The target is a HAD hydrolase-like protein from a Planctomycetota bacterium, and the sequence used may be one domain of it.

Target sequence: MASAIIIDIADVLTDEERNDQEAIALVRQIVATAGQRVSEEALRKAETFAINSFAPSPFEAMIFKLVNRDTTMALRCISAFRKNFNPTTNLRKDAGDILQACKQRGWRIATASRLSDEQSGALERARILQMIDVAGPPGAMKIELPDPRVLEFLVGTLGATPGDCIMLGTRLDNNIRPANMIRMTTIHLQQGRHGKHQLPRDLKDVPDYEAPDVQALLHVLPTVV

Starting design, a 63-residue minibinder: MTKDELPSVPKKELREILKFFLEQRPEIPKDADESVLFLLLMDLPEEEFQRVIKQFREWKAKQ

The predicted pose of the binder on its target:
């Protein structure tokens, strides 16, 4: 029986749609300023490339693709993107329902990454920050997802074993695969750009449970064994 | 190692691979950052990617 859960933040507790729309608009603007025409087809191809190349920085991968692999231009455009992209925290209105459903199972809860000050503030104002028992790995730890050692650390901090712990996330590469590598139970929430469009590479990308949206997730969580 | 496995490689090993790749390709600017190098490596055909990984492992074994 599961005793703990690790939850990714993006598109599970937060809604990244506005940030993603702003990032894509900025990508289009920066690449156009560099002299490249961006058709809708080129943009779609770049997005597919970014999602399915498993790039650590998907929007930067889109830039790389759109500048036709011109490395010098890519560096300039990526630098401009980094300077001008200012994402904000947009808490999902049902984030509290997700956390409450996990608490109702008696699970201890960790986030897969550290909470930023903005994220902590948003969760505190929504009065749900206290439901999180472990807010990611310590900053001194230099290992990041998808390295499965991040999950091993969090499982141990939760006082569990991998077989008694659940990974809930939207990304096959960052969440499902590393959790499967250490034999955790996996739940894939098919929300956000990656959750909706990413394709499994092999059996290690296949989750134990799937939910197309949070409403479905809330029906899945009571059934997880 | 396949291209699908590269994102899961520990960051220290990934940096070594990317640095080796940069050193083998004089057409790449020396100040290219790790993000761009990762993308260039992932954009290679699978056969060429495998050749780079093989060459890296052979070079590493001689150190």
């Amino acid at each position: 029986m599961a005793s703990a859960i690790i939850i990714d933040i993006a598109d599970v507790l937060t809604d990244e749609e506005r940030n993603d729309q702003e990032a894509i608009a900025l990508v289009r603007q920066i690449v156009a300023t560099a002299g490249q025409r961006v058709s809708e087809e080129a943009l779609r191809k770049a997005e597919t490339f970014a999602i399915n190349s498993f790039a650590p920085s998907p929007f930067e991968a889109m830039i790389f693709k759109l500048v036709n692999r011109d490395t010098t231009m890519a560096l300039r455009c990526i630098s401009a993107f980094r300077k001008n992209f200012n994402p904000t925290t947009n808490l999902r209105k049902d984030a509290g329902d997700i956390l409450q459903a996990c608490k109702q199972r008696g699970w201890r809860i960790a986030t897969a990454s550290r909470l930023s000050d903005e994220q902590s503030g948003a969760l505190e104002r929504a009065r749900i920050l206290q439901m999180i028992d472990v807010a990611g790995p310590p900053g001194a730890m230099k290992i990041e997802l998808p390295d499965p050692r991040v999950l091993e650390f969090l499982v141990g901090t939760l006082g569990a074993t991998p077989g008694d712990c659940i990974m809930l996330g939207t990304r096959l590469d960052n969440n499902i695969r590393p959790a499967n590598m250490i034999r955790m139970t996996t739940i894939h929430l098919q929300q956000g750009r990656h959750g909706k469009h990413q394709l499994p590479r092999d059996l290690k990308d296949v989750p134990d449970y799937e939910a197309p949206d949070v409403q479905a997730l809330l029906h899945v969580l009571p059934t997880v064994v | 190692m396949t291209k699908d496995e590269l994102p899961s490689v520990p960051k220290k090993e990934l940096r070594e691979i990317l640095k080796f790749f940069l050193e083998q390709r004089p057409e790449i600017p020396k100040d290219a950052d790790e993000s761009v190098l990762f993308l260039l490596l992932m954009d290679l055909p699978e056969e060429e990617f495998q050749r780079v990984i093989k060459q890296f492992r052979e070079w590493k074994a001689k150190q």

The site on the target has a nonpolar surface that includes Phe49, Phe54, Ala61, Phe64 and Leu75. It also takes in the charged residues Glu60, Arg69, Arg82 and Arg177, a loop around Pro146, and another loop carrying Arg201 and Asp202.

All structures and outcomes here come from computation, and none is measured in an experiment. The starting sequence, which the prediction cannot place reliably on the target, is the first working design.

## Variant 1: D33W

With D33W, the binder's predicted hold on the target loosens. The substitution trades a small acid in a binder loop for a bulky aromatic ring. Neither version has a dependable pose, so contacts cannot explain the loss. Asp33 stays.

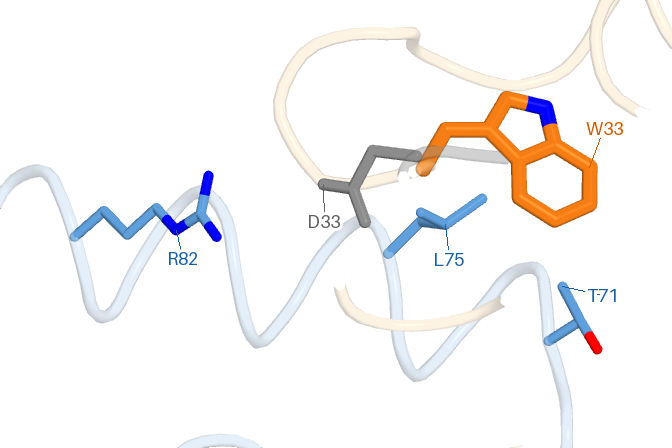
D33W is shown with the old side chain in gray, the new one in orange, and target Thr71, Leu75 and Arg82 in blue. Here and below, any dashes link polar atoms that lie close in one sampled model; the text goes by what most predictions agree on, which may be fewer bonds.

## Variant 2: L40P+D43S

What is modeled here is L40P+D43S, and it appears to impair binding. Both positions lie in the binder's third helix, and the pose remains uncertain. Proline may disrupt that helix, but its effect cannot be separated from the loss of the acid at 43. Neither substitution is kept.

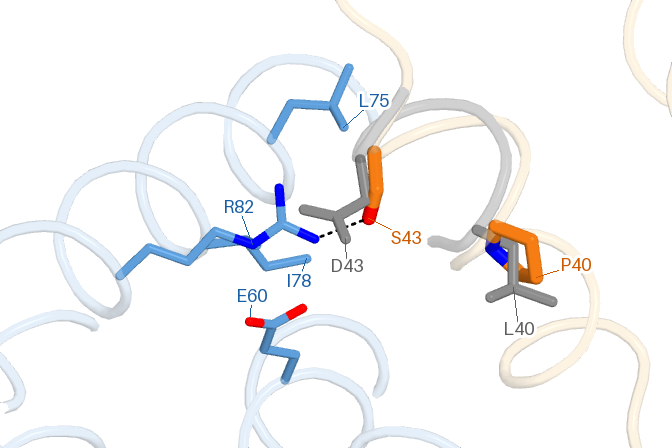
L40P+D43S is shown with target Glu60, Leu75, Ile78 and Arg82, the old binder laid onto the new pose.

## Variant 3: F38W+L39Y

F38W+L39Y seems to leave predicted affinity about where it was. Two neighbors in the binder's third helix become larger aromatics, yet there is still no reliable placement from which to read contacts. The working design retains Phe38 and Leu39.

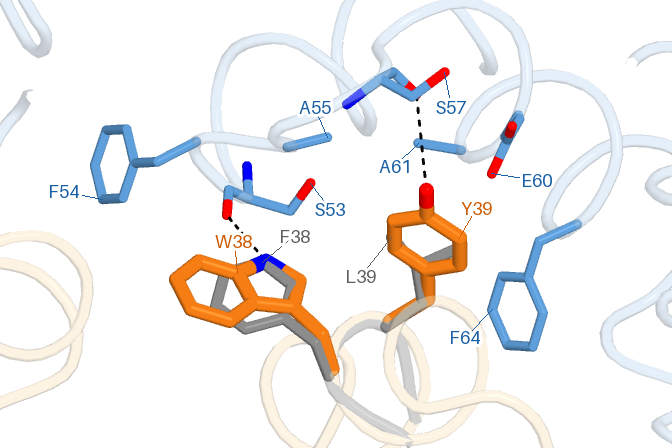
F38W+L39Y appears among target residues including Phe54, Ala55, Glu60, Ala61 and Phe64.

## Variant 4: P10E

If P10E is introduced, binding is expected to stay about the same. Replacing a rigid proline in a binder loop with a flexible acid leaves the pose unresolved. Pro10 remains.

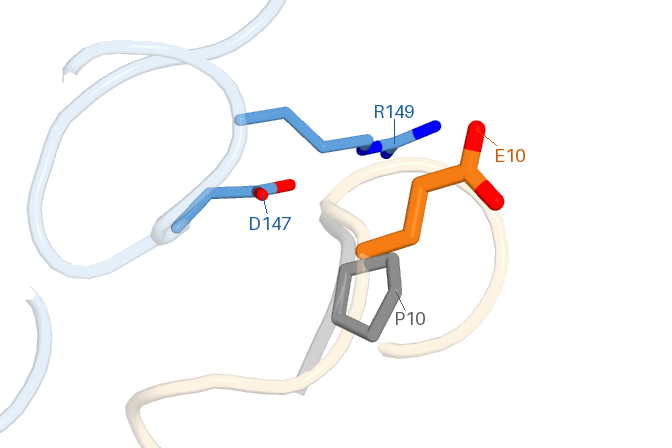
P10E is drawn with target Asp147 and Arg149.

## Variant 5: S35T

Consider S35T, which improves predicted binding. The binder now adopts a well-defined pose, with Thr35 in its third helix hydrogen bonding to target Glu60 and Arg82 and resting against Glu60. Threonine keeps serine's hydroxyl and adds a methyl group, which may help hold the hydroxyl toward these charged partners. S35T enters the working design.

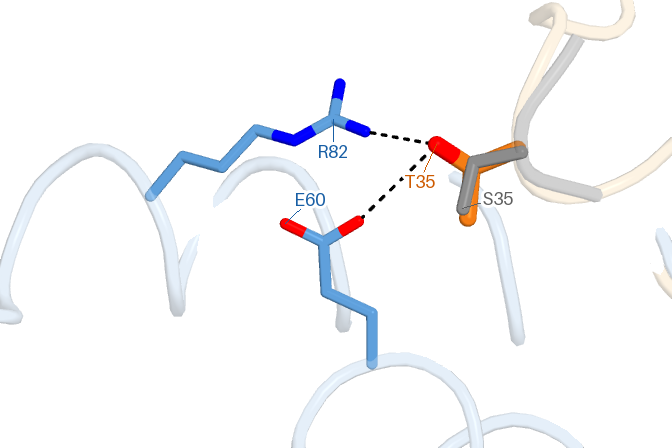
S35T is shown beside target Glu60 and Arg82.

## Variant 6: D31N

Here D31N keeps modeled binding steady. This binder loop residue only grazes target Leu75, whether as an acid or an amide, so its charge probably matters little. Asp31 is retained.

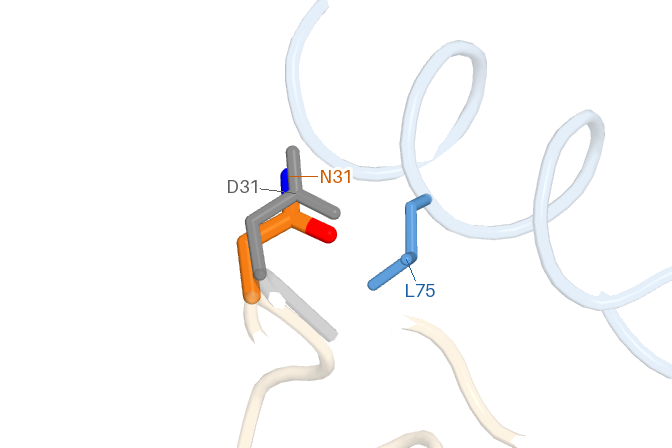
D31N is shown with target Leu75.

## Variant 7: V9A

With V9A, the computed hold on the target is essentially unchanged. Neither valine nor alanine at this binder loop position makes a lasting contact with the target, which fits the lack of effect. Val9 stays.

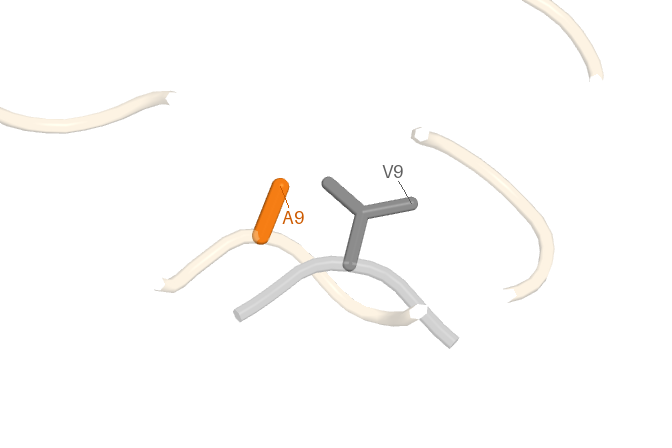
V9A is shown with no target residue near enough to draw.

## Variant 8: D4I

D4I, as modeled, appears to enhance binding. Asp4, in the binder's first helix, forms a salt bridge with target Arg201 but also sits near the like charge of target Asp202. Isoleucine gives up the bridge and lies against both Arg177 and Arg201 of the target. Relief from repulsion, along with the added packing, plausibly outweighs the lost ion pair. D4I is carried forward.

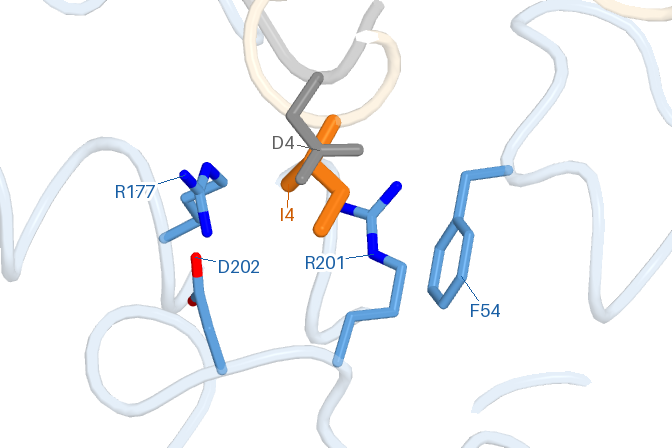
D4I is drawn with target Phe54, Arg177, Arg201 and Asp202.

## Variant 9: D43L

D43L seems to diminish predicted affinity sharply. Asp43, in the binder's third helix, makes a salt bridge with target Arg69. Leucine cannot supply that charge, and the binder no longer settles into a clear pose, suggesting that the ion pair helps anchor the helix. The working design keeps Asp43.

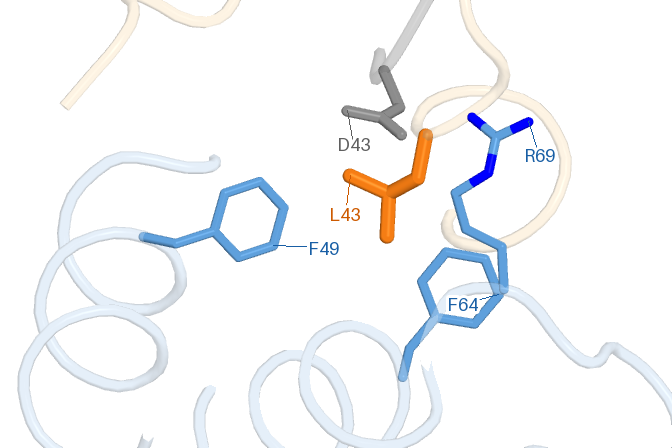
D43L appears with target Phe49, Phe64 and Arg69.

## Variant 10: D31N

If D31N is introduced again, now alongside binder Ile4, predicted binding stays about the same. As before, either loop residue merely brushes target Leu75. The substitution is not adopted here.

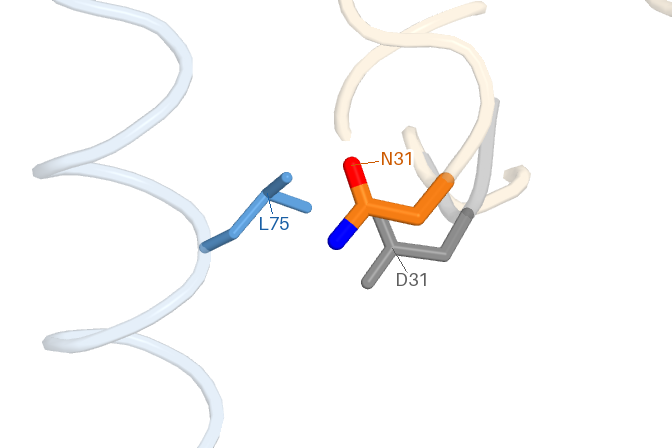
D31N is drawn next to target Leu75.

## Variant 11: L39N

Consider L39N, which greatly worsens computed binding. Leu39 reaches from the binder's third helix to target Ala61 and Phe64, whereas with asparagine the pose becomes uncertain. The two side chains are similar in size, so the likely cost is placing a polar amide against a nonpolar surface. Leu39 stays.

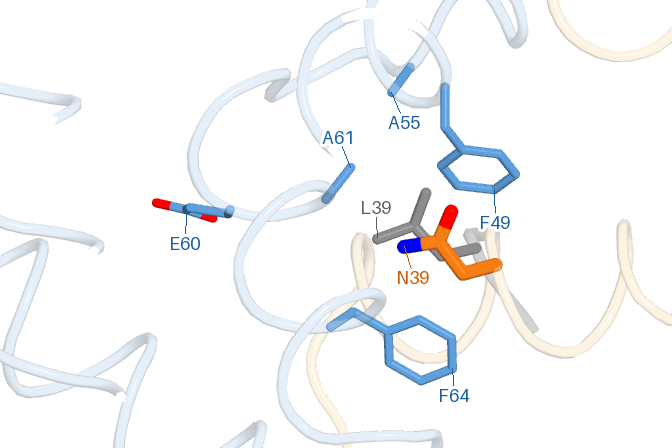
L39N is shown with target Phe49, Ala55, Glu60, Ala61 and Phe64.

## Variant 12: I4A

Here I4A raises predicted binding. Binder Ile4 leans on target Arg177 and Arg201, while alanine keeps the Arg201 contact and makes a backbone hydrogen bond to Arg177. The smaller side chain may let the main chain approach that arginine, still without putting a negative charge near target Asp202. Ala4 joins the working design.

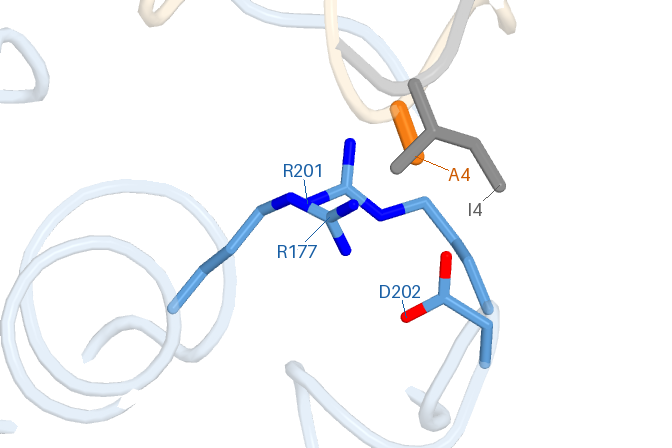
I4A is shown with target Arg177, Arg201 and Asp202.

## Variant 13: P7V

With P7V, the modeled hold on the target loosens. Pro7, in the binder's first helix, only skims target Phe54 and Pro146. Valine presses more fully on both, but binder Ser8 loses its hydrogen bond to the Pro146 backbone. The extra packing apparently fails to repay that loss, and Pro7 is kept.

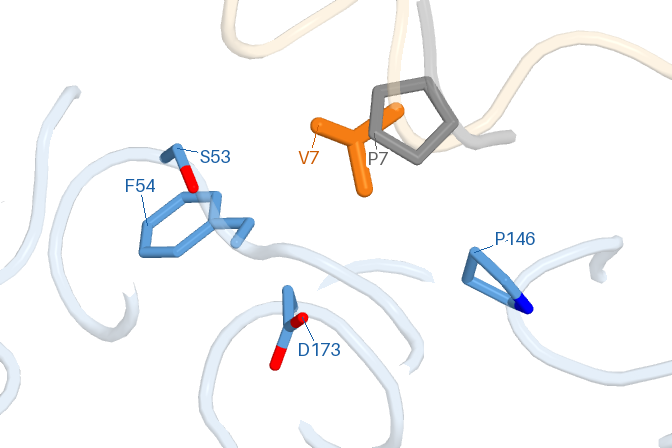
P7V is drawn with target Ser53, Phe54, Pro146 and Asp173.

## Variant 14: L39V

What is modeled in this case is L39V, and it appears to impair binding. Like leucine, valine contacts target Phe49, Ala61 and Phe64, so the differences lie elsewhere. Binder Thr35 and Val36 gain packing against target Glu60 and Phe64, respectively. Meanwhile binder Ala4 loses its hydrogen bond to target Arg177, and binder Ser8 parts from target Pro146 and Met181. The shorter side chain may draw the third helix inward at the expense of the first. Leu39 remains.

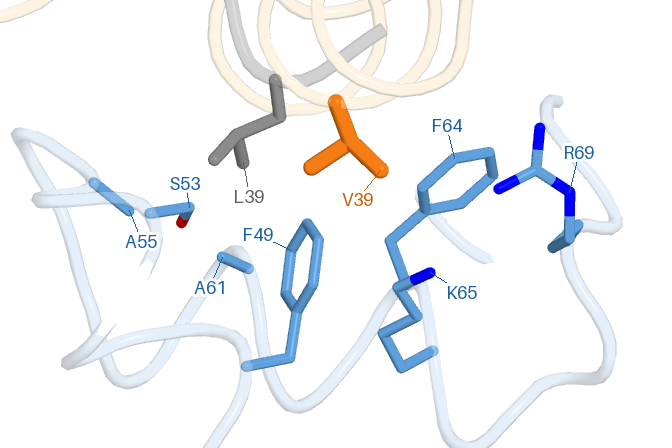
L39V appears among target residues including Phe49, Ala61 and Phe64.

## Variant 15: A4E

A4E seems to cut computed affinity severely. Glutamate still touches target Arg201, but the backbone hydrogen bond to target Arg177 disappears. Binder Ser8 also loses target Pro146 and Met181, and binder Asp43 comes off target Phe64. A longer, acidic side chain may shift the whole binder, a reading consistent with aspartate also trailing the neutral residues at this position. Ala4 stays.

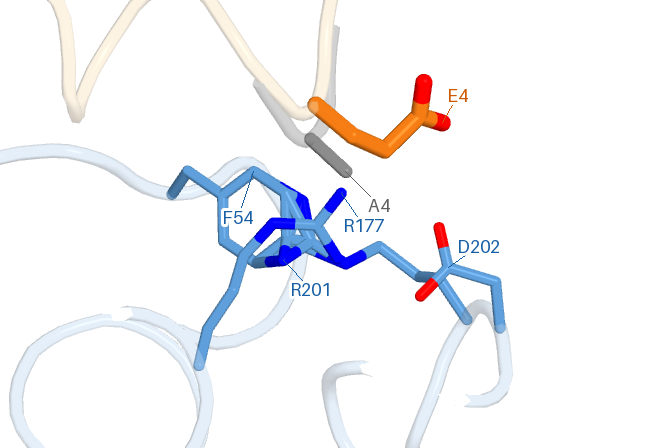
A4E is shown with target Phe54, Arg177, Arg201 and Asp202.

## Variant 16: D31N+D43E

If D31N+D43E is introduced, binding is predicted to improve. Binder Asn31 still hardly meets target Leu75, and binder Glu43 preserves the salt bridge to target Arg69 and the packing against Phe64. Elsewhere, binder Pro10 and Thr35 gain packing with target Arg149 and Glu60, respectively, although binder Val36 loses target Leu75 and binder Asp33 nears the like charge of Glu60.

D31N alone is neutral in two earlier backgrounds, which points to D43E, perhaps because a longer acid reaches the arginine more comfortably. D43E is not tested alone, however, so this remains an inference. Both substitutions are carried forward.

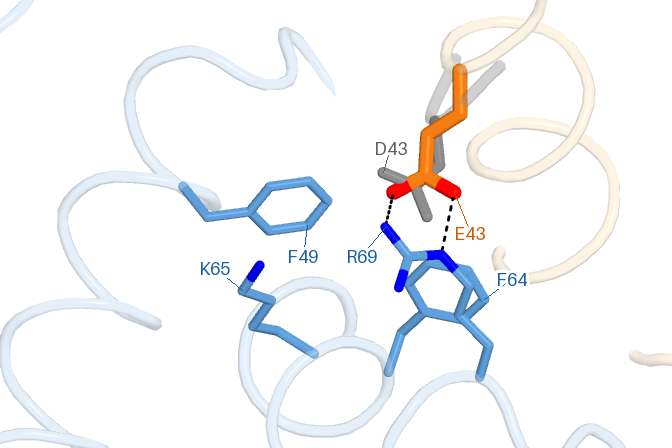
D43E is drawn with target Phe49, Phe64, Lys65 and Arg69.

## Variant 17: P7Y

Consider P7Y, which makes predicted binding much worse. Proline has only glancing contact with target Phe54, Pro146 and Arg201, while tyrosine packs against Phe54, Ala55, Pro146 and Asp173. Binder Phe38 also gains contact with target Pro56. However, the hydrogen bonds from binder Ala4 to target Arg201 and from binder Ser8 to target Pro146 are lost, as is the packing of binder Thr35 against target Glu60. As with valine, added contact at position 7 seems to displace its neighbors. Pro7 stays.

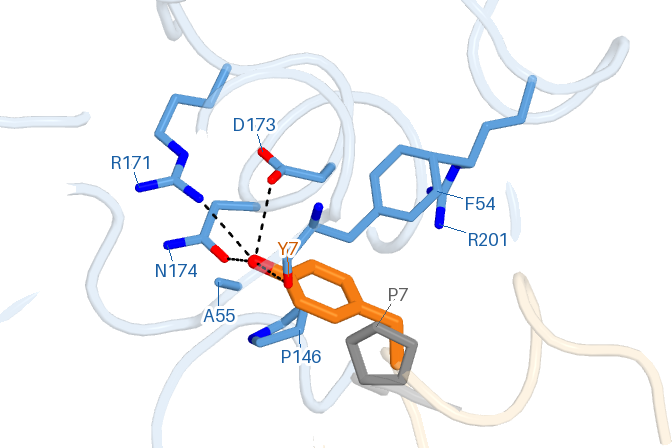
P7Y appears among target residues including Phe54, Ala55, Pro146, Asp173 and Arg201.

## The final design

The best design is variant 16, which differs from the start by D4A+D31N+S35T+D43E. Its predicted binding is far better than that of the start, and its interface is modeled with confidence.

Final sequence: MTKAELPSVPKKELREILKFFLEQRPEIPKNADETVLFLLLMELPEEEFQRVIKQFREWKAKQ

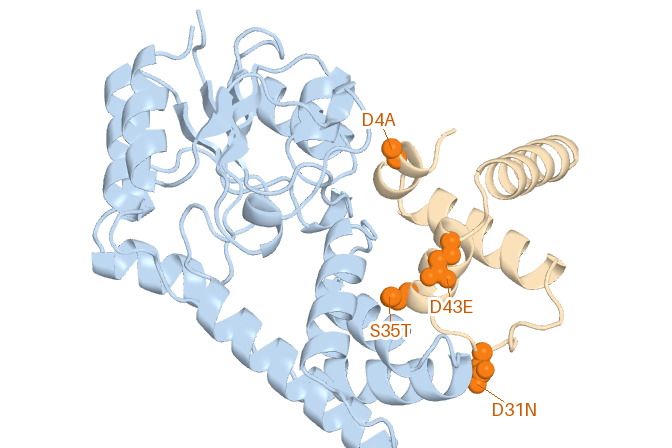
The whole final complex is shown with the target in pale blue, the binder in pale orange, and side chains that differ from the start as orange spheres.

## What this target wants

The predictions favor a binder whose third helix covers the target's nonpolar surface. Binder Val36, Leu39 and Leu40 all meet target Phe64, Leu39 also reaches target Phe49 and Ala61, and binder Phe38 lies against target Phe54 and Ala55. Position 39 favors a nonpolar side chain with leucine's reach, as valine fares worse and asparagine far worse.

Polar contacts flank this patch. The models prefer threonine to serine at binder position 35, facing target Glu60 and Arg82, and an acid at 43, glutamate in the best design, facing target Arg69. Binder Asp33 and Lys11 add salt bridges to target Arg82 and Glu144, respectively, though Lys11 is never varied.

In the first helix, the predictions favor a small neutral residue at 4, whose backbone bonds to target Arg177 and Arg201, and proline at 7, beside the hydrogen bond from binder Ser8 to target Pro146. Binder positions 9 and 31 tolerate the mild substitutions tried. The predictions argue against an acid at 4, a bulkier residue at 7, tryptophan at 33, a short or small polar residue at 39, and removal of the negative charge at 43.